Biochemist: The target is a DUF4174 domain-containing protein from Acetobacteraceae: MALGLMTLMGATQSPSRLVIVVGQPNDPRVIQQHATLDQDAAALRERDVVVRGMTPEAAQHEWPDPGDKPEVIFEVLLIGKDGGVKLRRTTPVASSEITRLIDTMPMRQREMK

The starting antibody Fv, numbered sequentially along each chain, is: VH: QVQLLQSGAELVRPGASVTLSCKASGYTFTFSTIHWVKQTPVRGLDWIGAFNLITDYTASNQKVKGRAILTADKSSSTAYMELRSLTSEDSAVYYCTREKLSGIMDVWGTGTTVTVSS VL: DVLMTQTPLSLPVSLGGQASISCRSSQSLVSDDGDSALEWYLQKPGQSPKLLIYKGSNRFSGVPDRFSGSGSGTDFTLKISRVETEDLGVYYCFQRAQYPRTFGGGTKLEIK

Structure prediction before any mutation:
């Protein structure tokens, strides 16, 4: 029941943009980045953004382009609905920078009409 | 080693349902999207749907809307596709494939043959 | 839905020759960052499909440089120089600009 309900409810969602915060959970930059994004959760949700954390170890194994993965301690990525990396930073990013970048995208502009 | 192990061949009757499984190993299942792709000799590759395990978003082809149900068990790293109300047009090989965070389908299962016969 | 039209459906070539496969989309595949949301896959006989090209022109790891992708917007081309027997199979273009994702109808590369 519960597992089936969760997966059925997922079938009605719109596609998502993804913000990945890479770092150790106790890294002050990770804590700061999540706090910043949480304060603007409504603005991010309105743009179909889902926020997820990832450890540096997981990031090393999950990225398909190992040549472009420097040794990573902290990183923030924005991944578009097409799966492409739209933003990549090694320092915390303001939510407004993320929303402004999304708002310049042709797909976002079509969604707002 | 990254692998997608698909369930064995299915022989089913028209009107029945079948559930295909795709068990992932060698990577973090929940940081990926699983896609399902149908193949027939006449139509070639036909995208059926996807389950984004990061966000729980699912999408499916309009041709199978309502008949294809995509689910996953994250604890066992297994994706499922249930096809309902089968007809002979559903006889095909069905592949699962994973999309990593970069958005490419780099690892494919070996396929499951479904035969629908009266 | 984005319709993907491949031509030709069948492409006979001589070993060592050149092949050119066209893929046309019913809508622009330009992504929000200017890349092409277009991939090429090869399925050899009896095998699962394998990725060759992503973002319209980038070769996936291990793909020989005799494979090249080009084009943008709605018109894309896969070129294969010096065709070898290991290149035989069915080639598919695939778009990821929007859901539902869609494949082209396929092009069978075969020996003359």
């Amino acid at each position: 029941m519960a597992l089936g309900l969760m997966t059925l409810m997922g079938a009605t969602q719109s596609p998502s943009r993804l913000v990945i915060v890479v770092g150790q959970p106790n890294d002050p930059r990770v804590i700061q980045q999540h706090a910043t994004l949480d304060q603007d959760a409504a603005a991010l949700r309105e743009r179909d953004v889902v926020v997820r954390g990832m450890t540096p170890e997981a990031a090393q194994h999950e990225w398909p382009d190992p040549g472009d993965k420097p040794e990573v301690i902290f990183e923030v990525l924005l991944i578009g609905k097409d799966g492409g990396v739209k933003l990549r930073r090694t320092t915390p990013v303001a939510s407004s920078e993320i929303t402004r970048l999304i708002d310049t995208m042709p797909m976002r502009q079509r969604e707002m009409k | 080693q990254v692998q997608l192990l698909q369930s064995g061949a299915e022989l089913v009757r028209p009107g029945a349902s079948v559930t295909l499984s795709c068990k992932a190993s060698g990577y973090t299942f929940t940081f990926s999207t699983i896609h399902w792709v149908k193949q027939t000799p006449v139509r070639g590759l036909d995208w059926i749907g996807a389950f984004n395990l990061i966000t729980d978003y699912t999408a499916s082809n309009q041709k199978v809307k309502g008949r294809a149900i995509l689910t996953a068990d994250k604890s066992s790293s297994t994706a499922y596709m249930e096809l309902r109300s089968l007809t002979s047009e559903d006889s095909a090989v069905y592949y699962c494939t994973r999309e990593k965070l970069s958005g490419i389908m780099d690892v494919w299962g070996t396929g499951t043959t479904v035969t629908v016969s009266s | 839905d984005v319709l993907m039209t491949q031509t030709p459906l069948s492409l006979p070539v001589s070993l060592g020759g050149q092949a050119s496969i066209s893929c046309r989309s019913s809508q622009s595949l330009v992504s929000d960052d200017g890349d092409s949301a277009l991939e090429w896959y090869l399925q050899k006989p009896g095998q699962s499909p394998k990725l060759l090209i992503y973002k319209g022109s980038n070769r996936f790891s291990g793909v020989p440089d005799r494979f090249s992708g080009s084009g943008s917007g709605t018109d894309f081309t896969l070129k294969i120089s010096r065709v070898e027997t290991e290149d035989l199979g069915v080639y598919y273009c695939f778009q990821r600009a929007q859901y539902p994702r869609t494949f082209g109808g396929g092009t069978k590369l075969e020996i003359k």

Structural biologist: All the structures and binding outcomes here are predicted rather than measured.

Biochemist: What comes of heavy-chain T55I and D56Q? Thr55 rests against target Ser16 and Val50, while Asp56 has no stable partner.

Structural biologist: The variant is predicted to bind worse, so the start remains the reference. No reliable complex emerges, leaving the cause unclear.

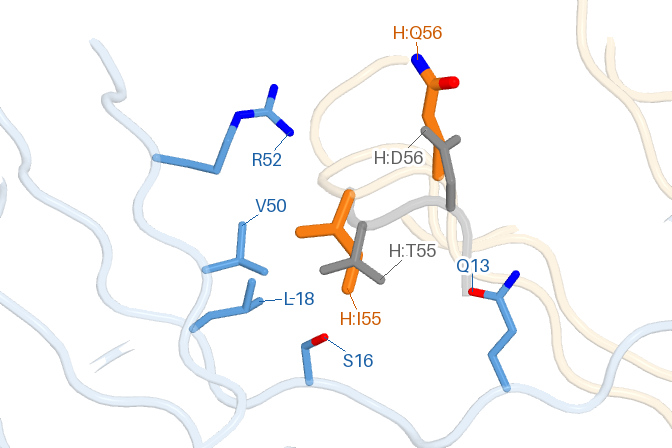
Heavy-chain T55I and D56Q near target Ser16, Val50 and Arg52, with old side chains gray, new ones orange and target residues blue. Only one of the repeated predictions is pictured each time, with dashes for its possible hydrogen bonds; a bond that most other predictions lack is treated as absent in the text.

Biochemist: Next come heavy-chain I54V, K100G and L101I. Ile54 contacts target Leu18 and Arg52, Lys100 meets target Glu62 and Trp63, and Leu101 touches target Met54, Glu62 and Trp63.

Structural biologist: Together they are predicted to be deleterious and are dropped. The antibody cannot be placed with confidence. Valine might cover Leu18 less well, but no change is isolated.

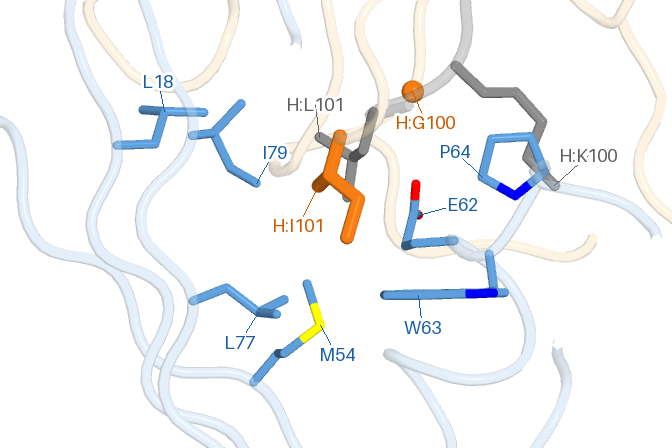
Heavy-chain L101I and K100G with target Met54, Glu62, Trp63 and Ile79.

Biochemist: Suppose heavy-chain L101I comes with I104L instead, where Ile104 only grazes target Pro64?

Structural biologist: That pair is superior by the score and becomes the reference. The antibody shifts, and Ile101 meets target Ile20, Trp63 and Ile79, while Leu104 has no lasting contact. Light-chain Arg96 gains a hydrogen bond to the target's Asp82 backbone. Isoleucine's branched shape may suit this hydrophobic patch, though either change could contribute.

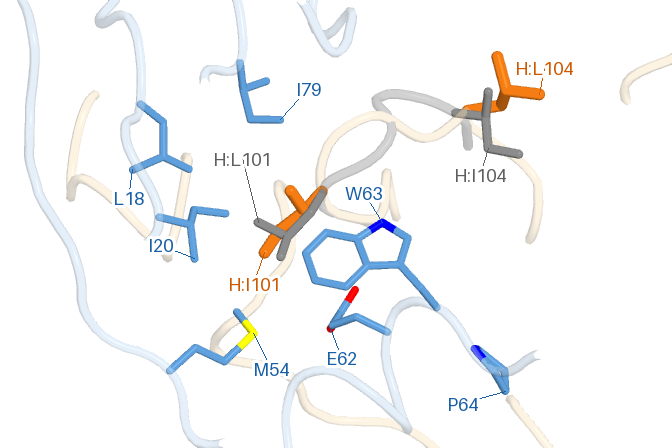
Heavy-chain L101I and I104L with target Ile20, Trp63, Pro64 and Ile79.

Biochemist: What about heavy-chain T28A, F31M, Y57F and K100G? Thr28 brushes target Glu62, and Lys100 hydrogen-bonds to its backbone. Phe31 contacts target Met54, Ala58 and Glu62, and Tyr57 lies along target Gln13, Ser14 and Pro15.

Structural biologist: This design is predicted to bind better, and all four are kept. In another shift, Met31 reaches target Ile20, Arg52 and Met54, Phe57 keeps the tyrosine's partners, and Ala28 and Gly100 make only glancing contact. Heavy-chain Arg98 now forms a salt bridge with target Glu62, and Ile101 a backbone hydrogen bond to it. Removing the lysine may make room for this, but the credit cannot be divided.

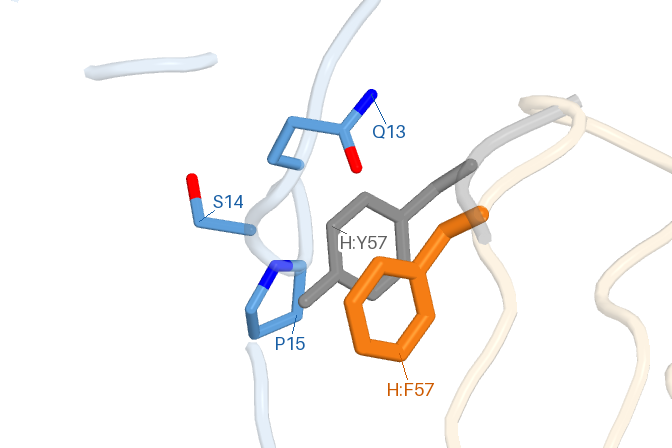
Heavy-chain Y57F beside target Gln13, Ser14 and Pro15.

Biochemist: Then heavy-chain E99Q with light-chain A97L? Glu99 skims target Gly83, and Ala97 has no regular partner.

Structural biologist: The step is predicted to be beneficial, giving a new reference. Gln99 still skims Gly83, and Leu97 just reaches target Asp82. Such faint contacts explain little, though losing a negative charge near Asp82 could help.

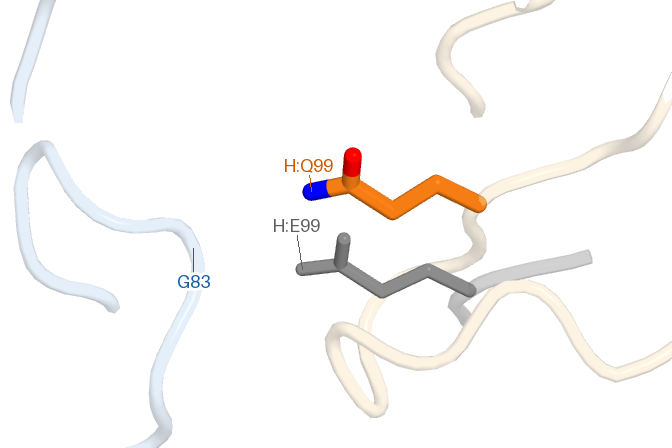
Heavy-chain E99Q next to target Gly83.

Biochemist: How do light-chain D32T and L97N fare? Asp32 sits against target Met105, Pro106 and Met107, hydrogen-bonding to the Met107 backbone, and Leu97 has that faint contact with target Asp82.

Structural biologist: Predicted binding is far worse, so the reference stands. Thr32 retains Met105 and Pro106 but loses Met107, Asn97 still grazes Asp82, and light-chain Asp33 loses its salt bridge to target Lys86. Aspartate can cap exposed backbone amides at the start of a helix, which threonine may do poorly here, though L97N could also matter.

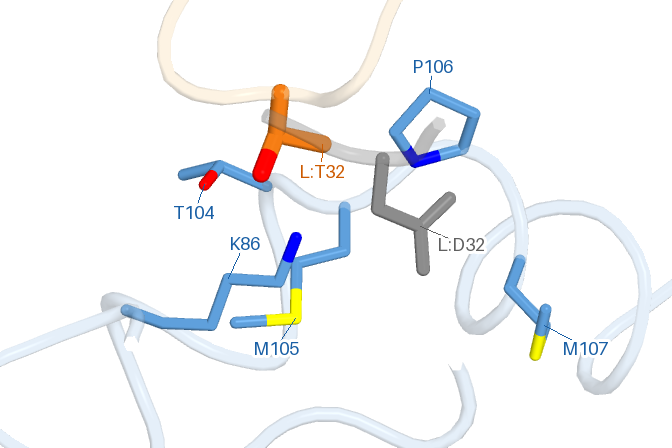
Light-chain D32T with target Lys86, Met105, Pro106 and Met107.

Biochemist: Now take heavy-chain F57L and I101V with light-chain S61Y and R96Y. Phe57 covers target Gln13 to Pro15, and Ile101 touches target Glu62, Trp63, Leu77 and Ile79. Ser61 meets target Pro64 and Asp65, and Arg96 bonds to the target's Asp82 backbone.

Structural biologist: The result is far inferior by the score and is set aside. With no trustworthy complex, I can only suspect that the smaller heavy-chain residues cover too little, or that the lost arginine matters.

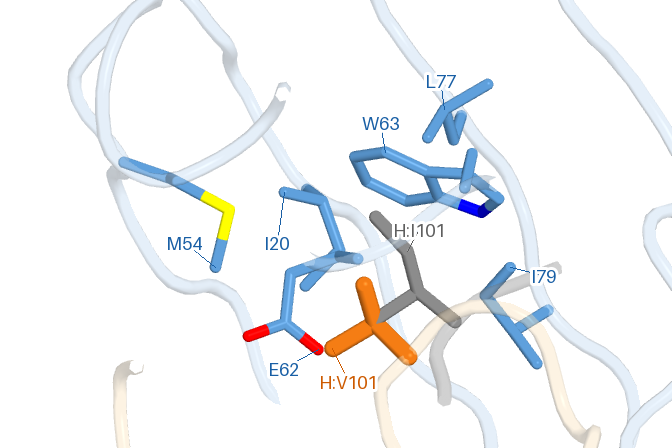
Heavy-chain I101V among target Glu62, Trp63, Leu77 and Ile79.

Biochemist: And just heavy-chain F57L with light-chain R96G, altering those same contacts at target Gln13 to Pro15 and Asp82?

Structural biologist: That is also predicted to bind far worse, without a dependable placement, and is dropped. Leucine lacks a flat ring to lay against proline, and glycine has no side chain to donate a hydrogen bond. Either loss might be responsible.

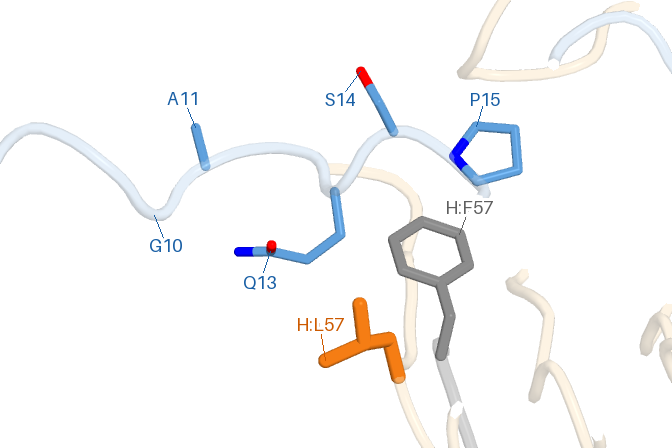
Heavy-chain F57L near target Gln13, Ser14 and Pro15.

Biochemist: What happens with heavy-chain T58I and light-chain S31A and D33E? Thr58 brushes target Gly10 and Ala11, Ser31 brushes target Asp82 and Lys86, and Asp33 forms the salt bridge with Lys86.

Structural biologist: They are predicted to be beneficial and enter the reference. Ile58 grazes target Thr12, and Ala31 keeps the serine's light contacts. Glu33 preserves the bridge despite lying near the like-charged Asp82, and light-chain Arg101 gains a hydrogen bond to the Asp82 backbone. Glutamate's longer reach may help, although it is not tested alone.

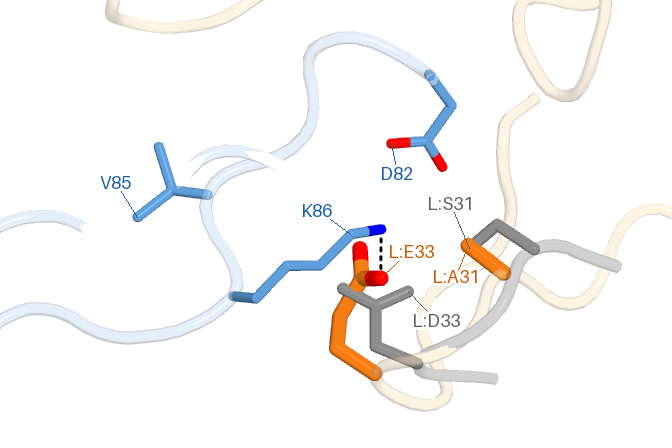
Light-chain D33E and S31A with target Asp82, Val85 and Lys86.

Biochemist: How about light-chain S36N, G56A and Q98E? None of the old residues holds a steady contact.

Structural biologist: The predicted effect is about neutral, and the reference stays. The replacements do not engage the target either, which probably explains it.

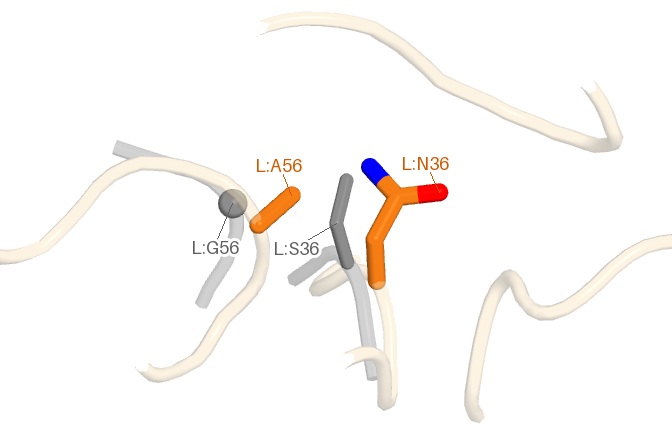
Light-chain S36N and G56A, with no target residue close enough to draw.

Biochemist: Consider heavy-chain I54R, F57K and S102A with light-chain R101G. Ile54 contacts target Leu18 and Arg52, Phe57 target Gln13 to Pro15, and Ser102 target Trp63. Arg101 has its bond to the target's Asp82 backbone.

Structural biologist: By the score this is far inferior, and it is discarded. The antibody binds the modelled target in a different orientation, with Ala102 against target Pro66 and the other three disengaged. Putting charges in place of nonpolar contacts plausibly disrupts the fit, especially beside the target's positive Arg52.

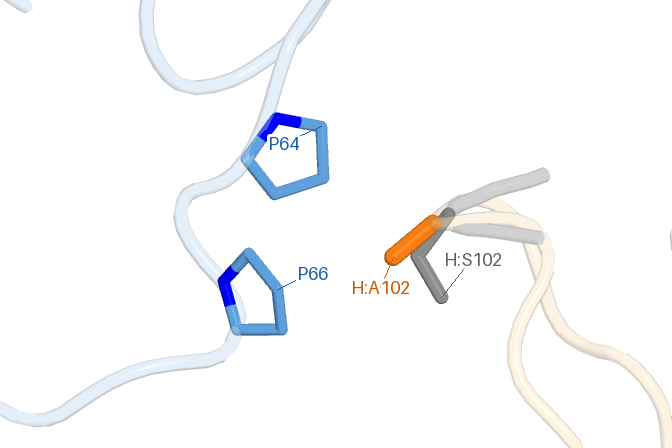
Heavy-chain S102A near target Pro64 and Pro66, with the old binder overlaid on the new pose.

Biochemist: And light-chain G56A with N58E, where neither old residue has a consistent partner?

Structural biologist: Predicted binding is essentially unchanged, so neither is adopted. Both positions remain out of steady contact. Heavy-chain Met31 loses touch with target Arg52, apparently at little cost.

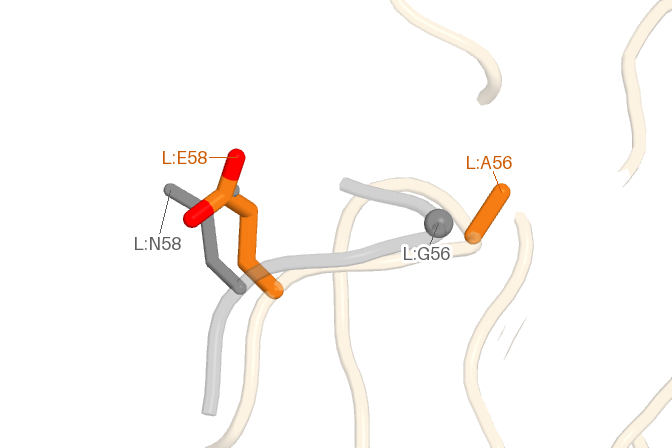
Light-chain G56A and N58E, with no target residue near enough to show.

Biochemist: What of heavy-chain G26Y and S102K with light-chain D32F and S61V? Gly26 makes a backbone hydrogen bond to target His61, and Ser102 touches target Trp63. Asp32 holds target Met105 to Met107, and Ser61 skims target Pro64 to Pro66.

Structural biologist: The set is predicted to be strongly deleterious and is not kept. No convincing complex forms. Larger side chains may crowd the interface, and phenylalanine cannot supply aspartate's hydrogen bond.

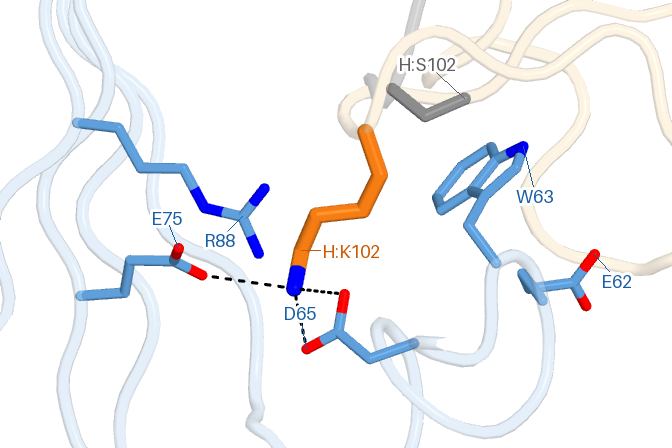
Heavy-chain S102K with target Glu62, Trp63 and Asp65.

Biochemist: And heavy-chain I54R with I101F? Ile54 sits on target Leu18 and Arg52, and Ile101 on target Met54, Glu62, Trp63 and Ile79.

Structural biologist: The pair is predicted to bind much worse, leaving the reference in place. The placement is too uncertain to read, but arginine could repel Arg52, and phenylalanine may be too bulky for its site.

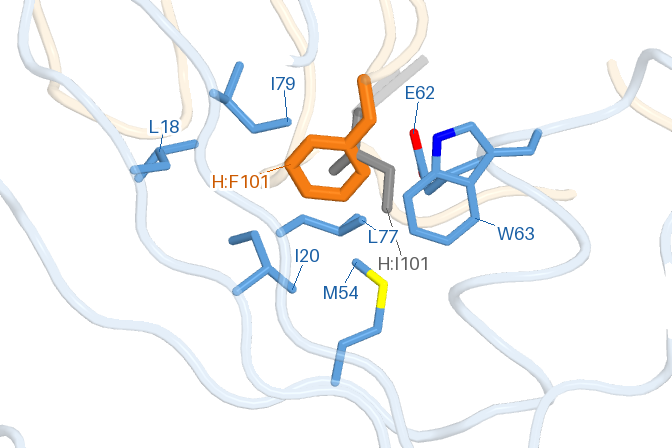
Heavy-chain I101F among target Met54, Glu62, Trp63 and Ile79.

Biochemist: Which design is best overall?

Structural biologist: The reference set by heavy-chain T58I and light-chain S31A and D33E. It also carries heavy-chain T28A, F31M, Y57F, E99Q, K100G, L101I and I104L, and light-chain A97L. Its interface is confidently modelled, and it is predicted to bind far better than the start: VH: QVQLLQSGAELVRPGASVTLSCKASGYAFTMSTIHWVKQTPVRGLDWIGAFNLITDFIASNQKVKGRAILTADKSSSTAYMELRSLTSEDSAVYYCTRQGISGLMDVWGTGTTVTVSS VL: DVLMTQTPLSLPVSLGGQASISCRSSQSLVADEGDSALEWYLQKPGQSPKLLIYKGSNRFSGVPDRFSGSGSGTDFTLKISRVETEDLGVYYCFQRLQYPRTFGGGTKLEIK

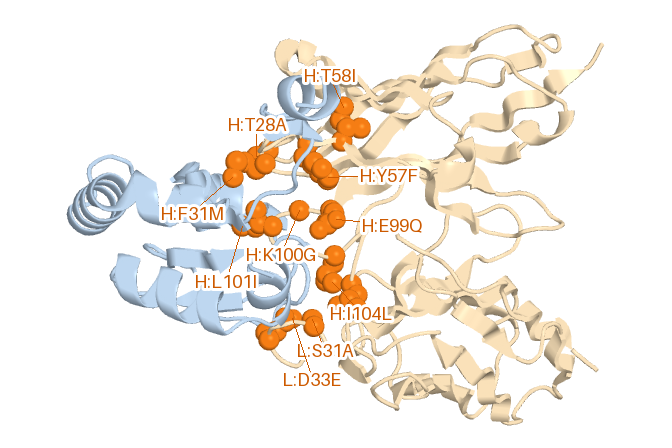
The final complex, with the target pale blue, the binder pale orange and side chains that differ from the start as orange spheres.

Biochemist: So what does this target want from a binder?

Structural biologist: The predictions favor a nonpolar center in the heavy chain: Ile101 against target Met54, Trp63 and Ile79, Met31 by target Ile20 and Met54, Ile54 on target Leu18 and Arg52, and an aromatic ring at 57 along target Gln13 to Pro15.

Around it they favor matched polar partners. Heavy-chain Arg98 pairs with target Glu62. Light-chain Asp32 bonds to the target's Met107 backbone, an acid at light-chain 33 pairs with target Lys86, and light-chain Arg96 and Arg101 bond to the target's Asp82 backbone.

They disfavor designs that put positive charge at heavy-chain 54 or 57, resize heavy-chain Ile101, or replace light-chain Asp32 or those light-chain arginines, while changes at light-chain 36, 56, 58 and 98 make little difference. Since every step combines changes, each single-position preference remains an inference.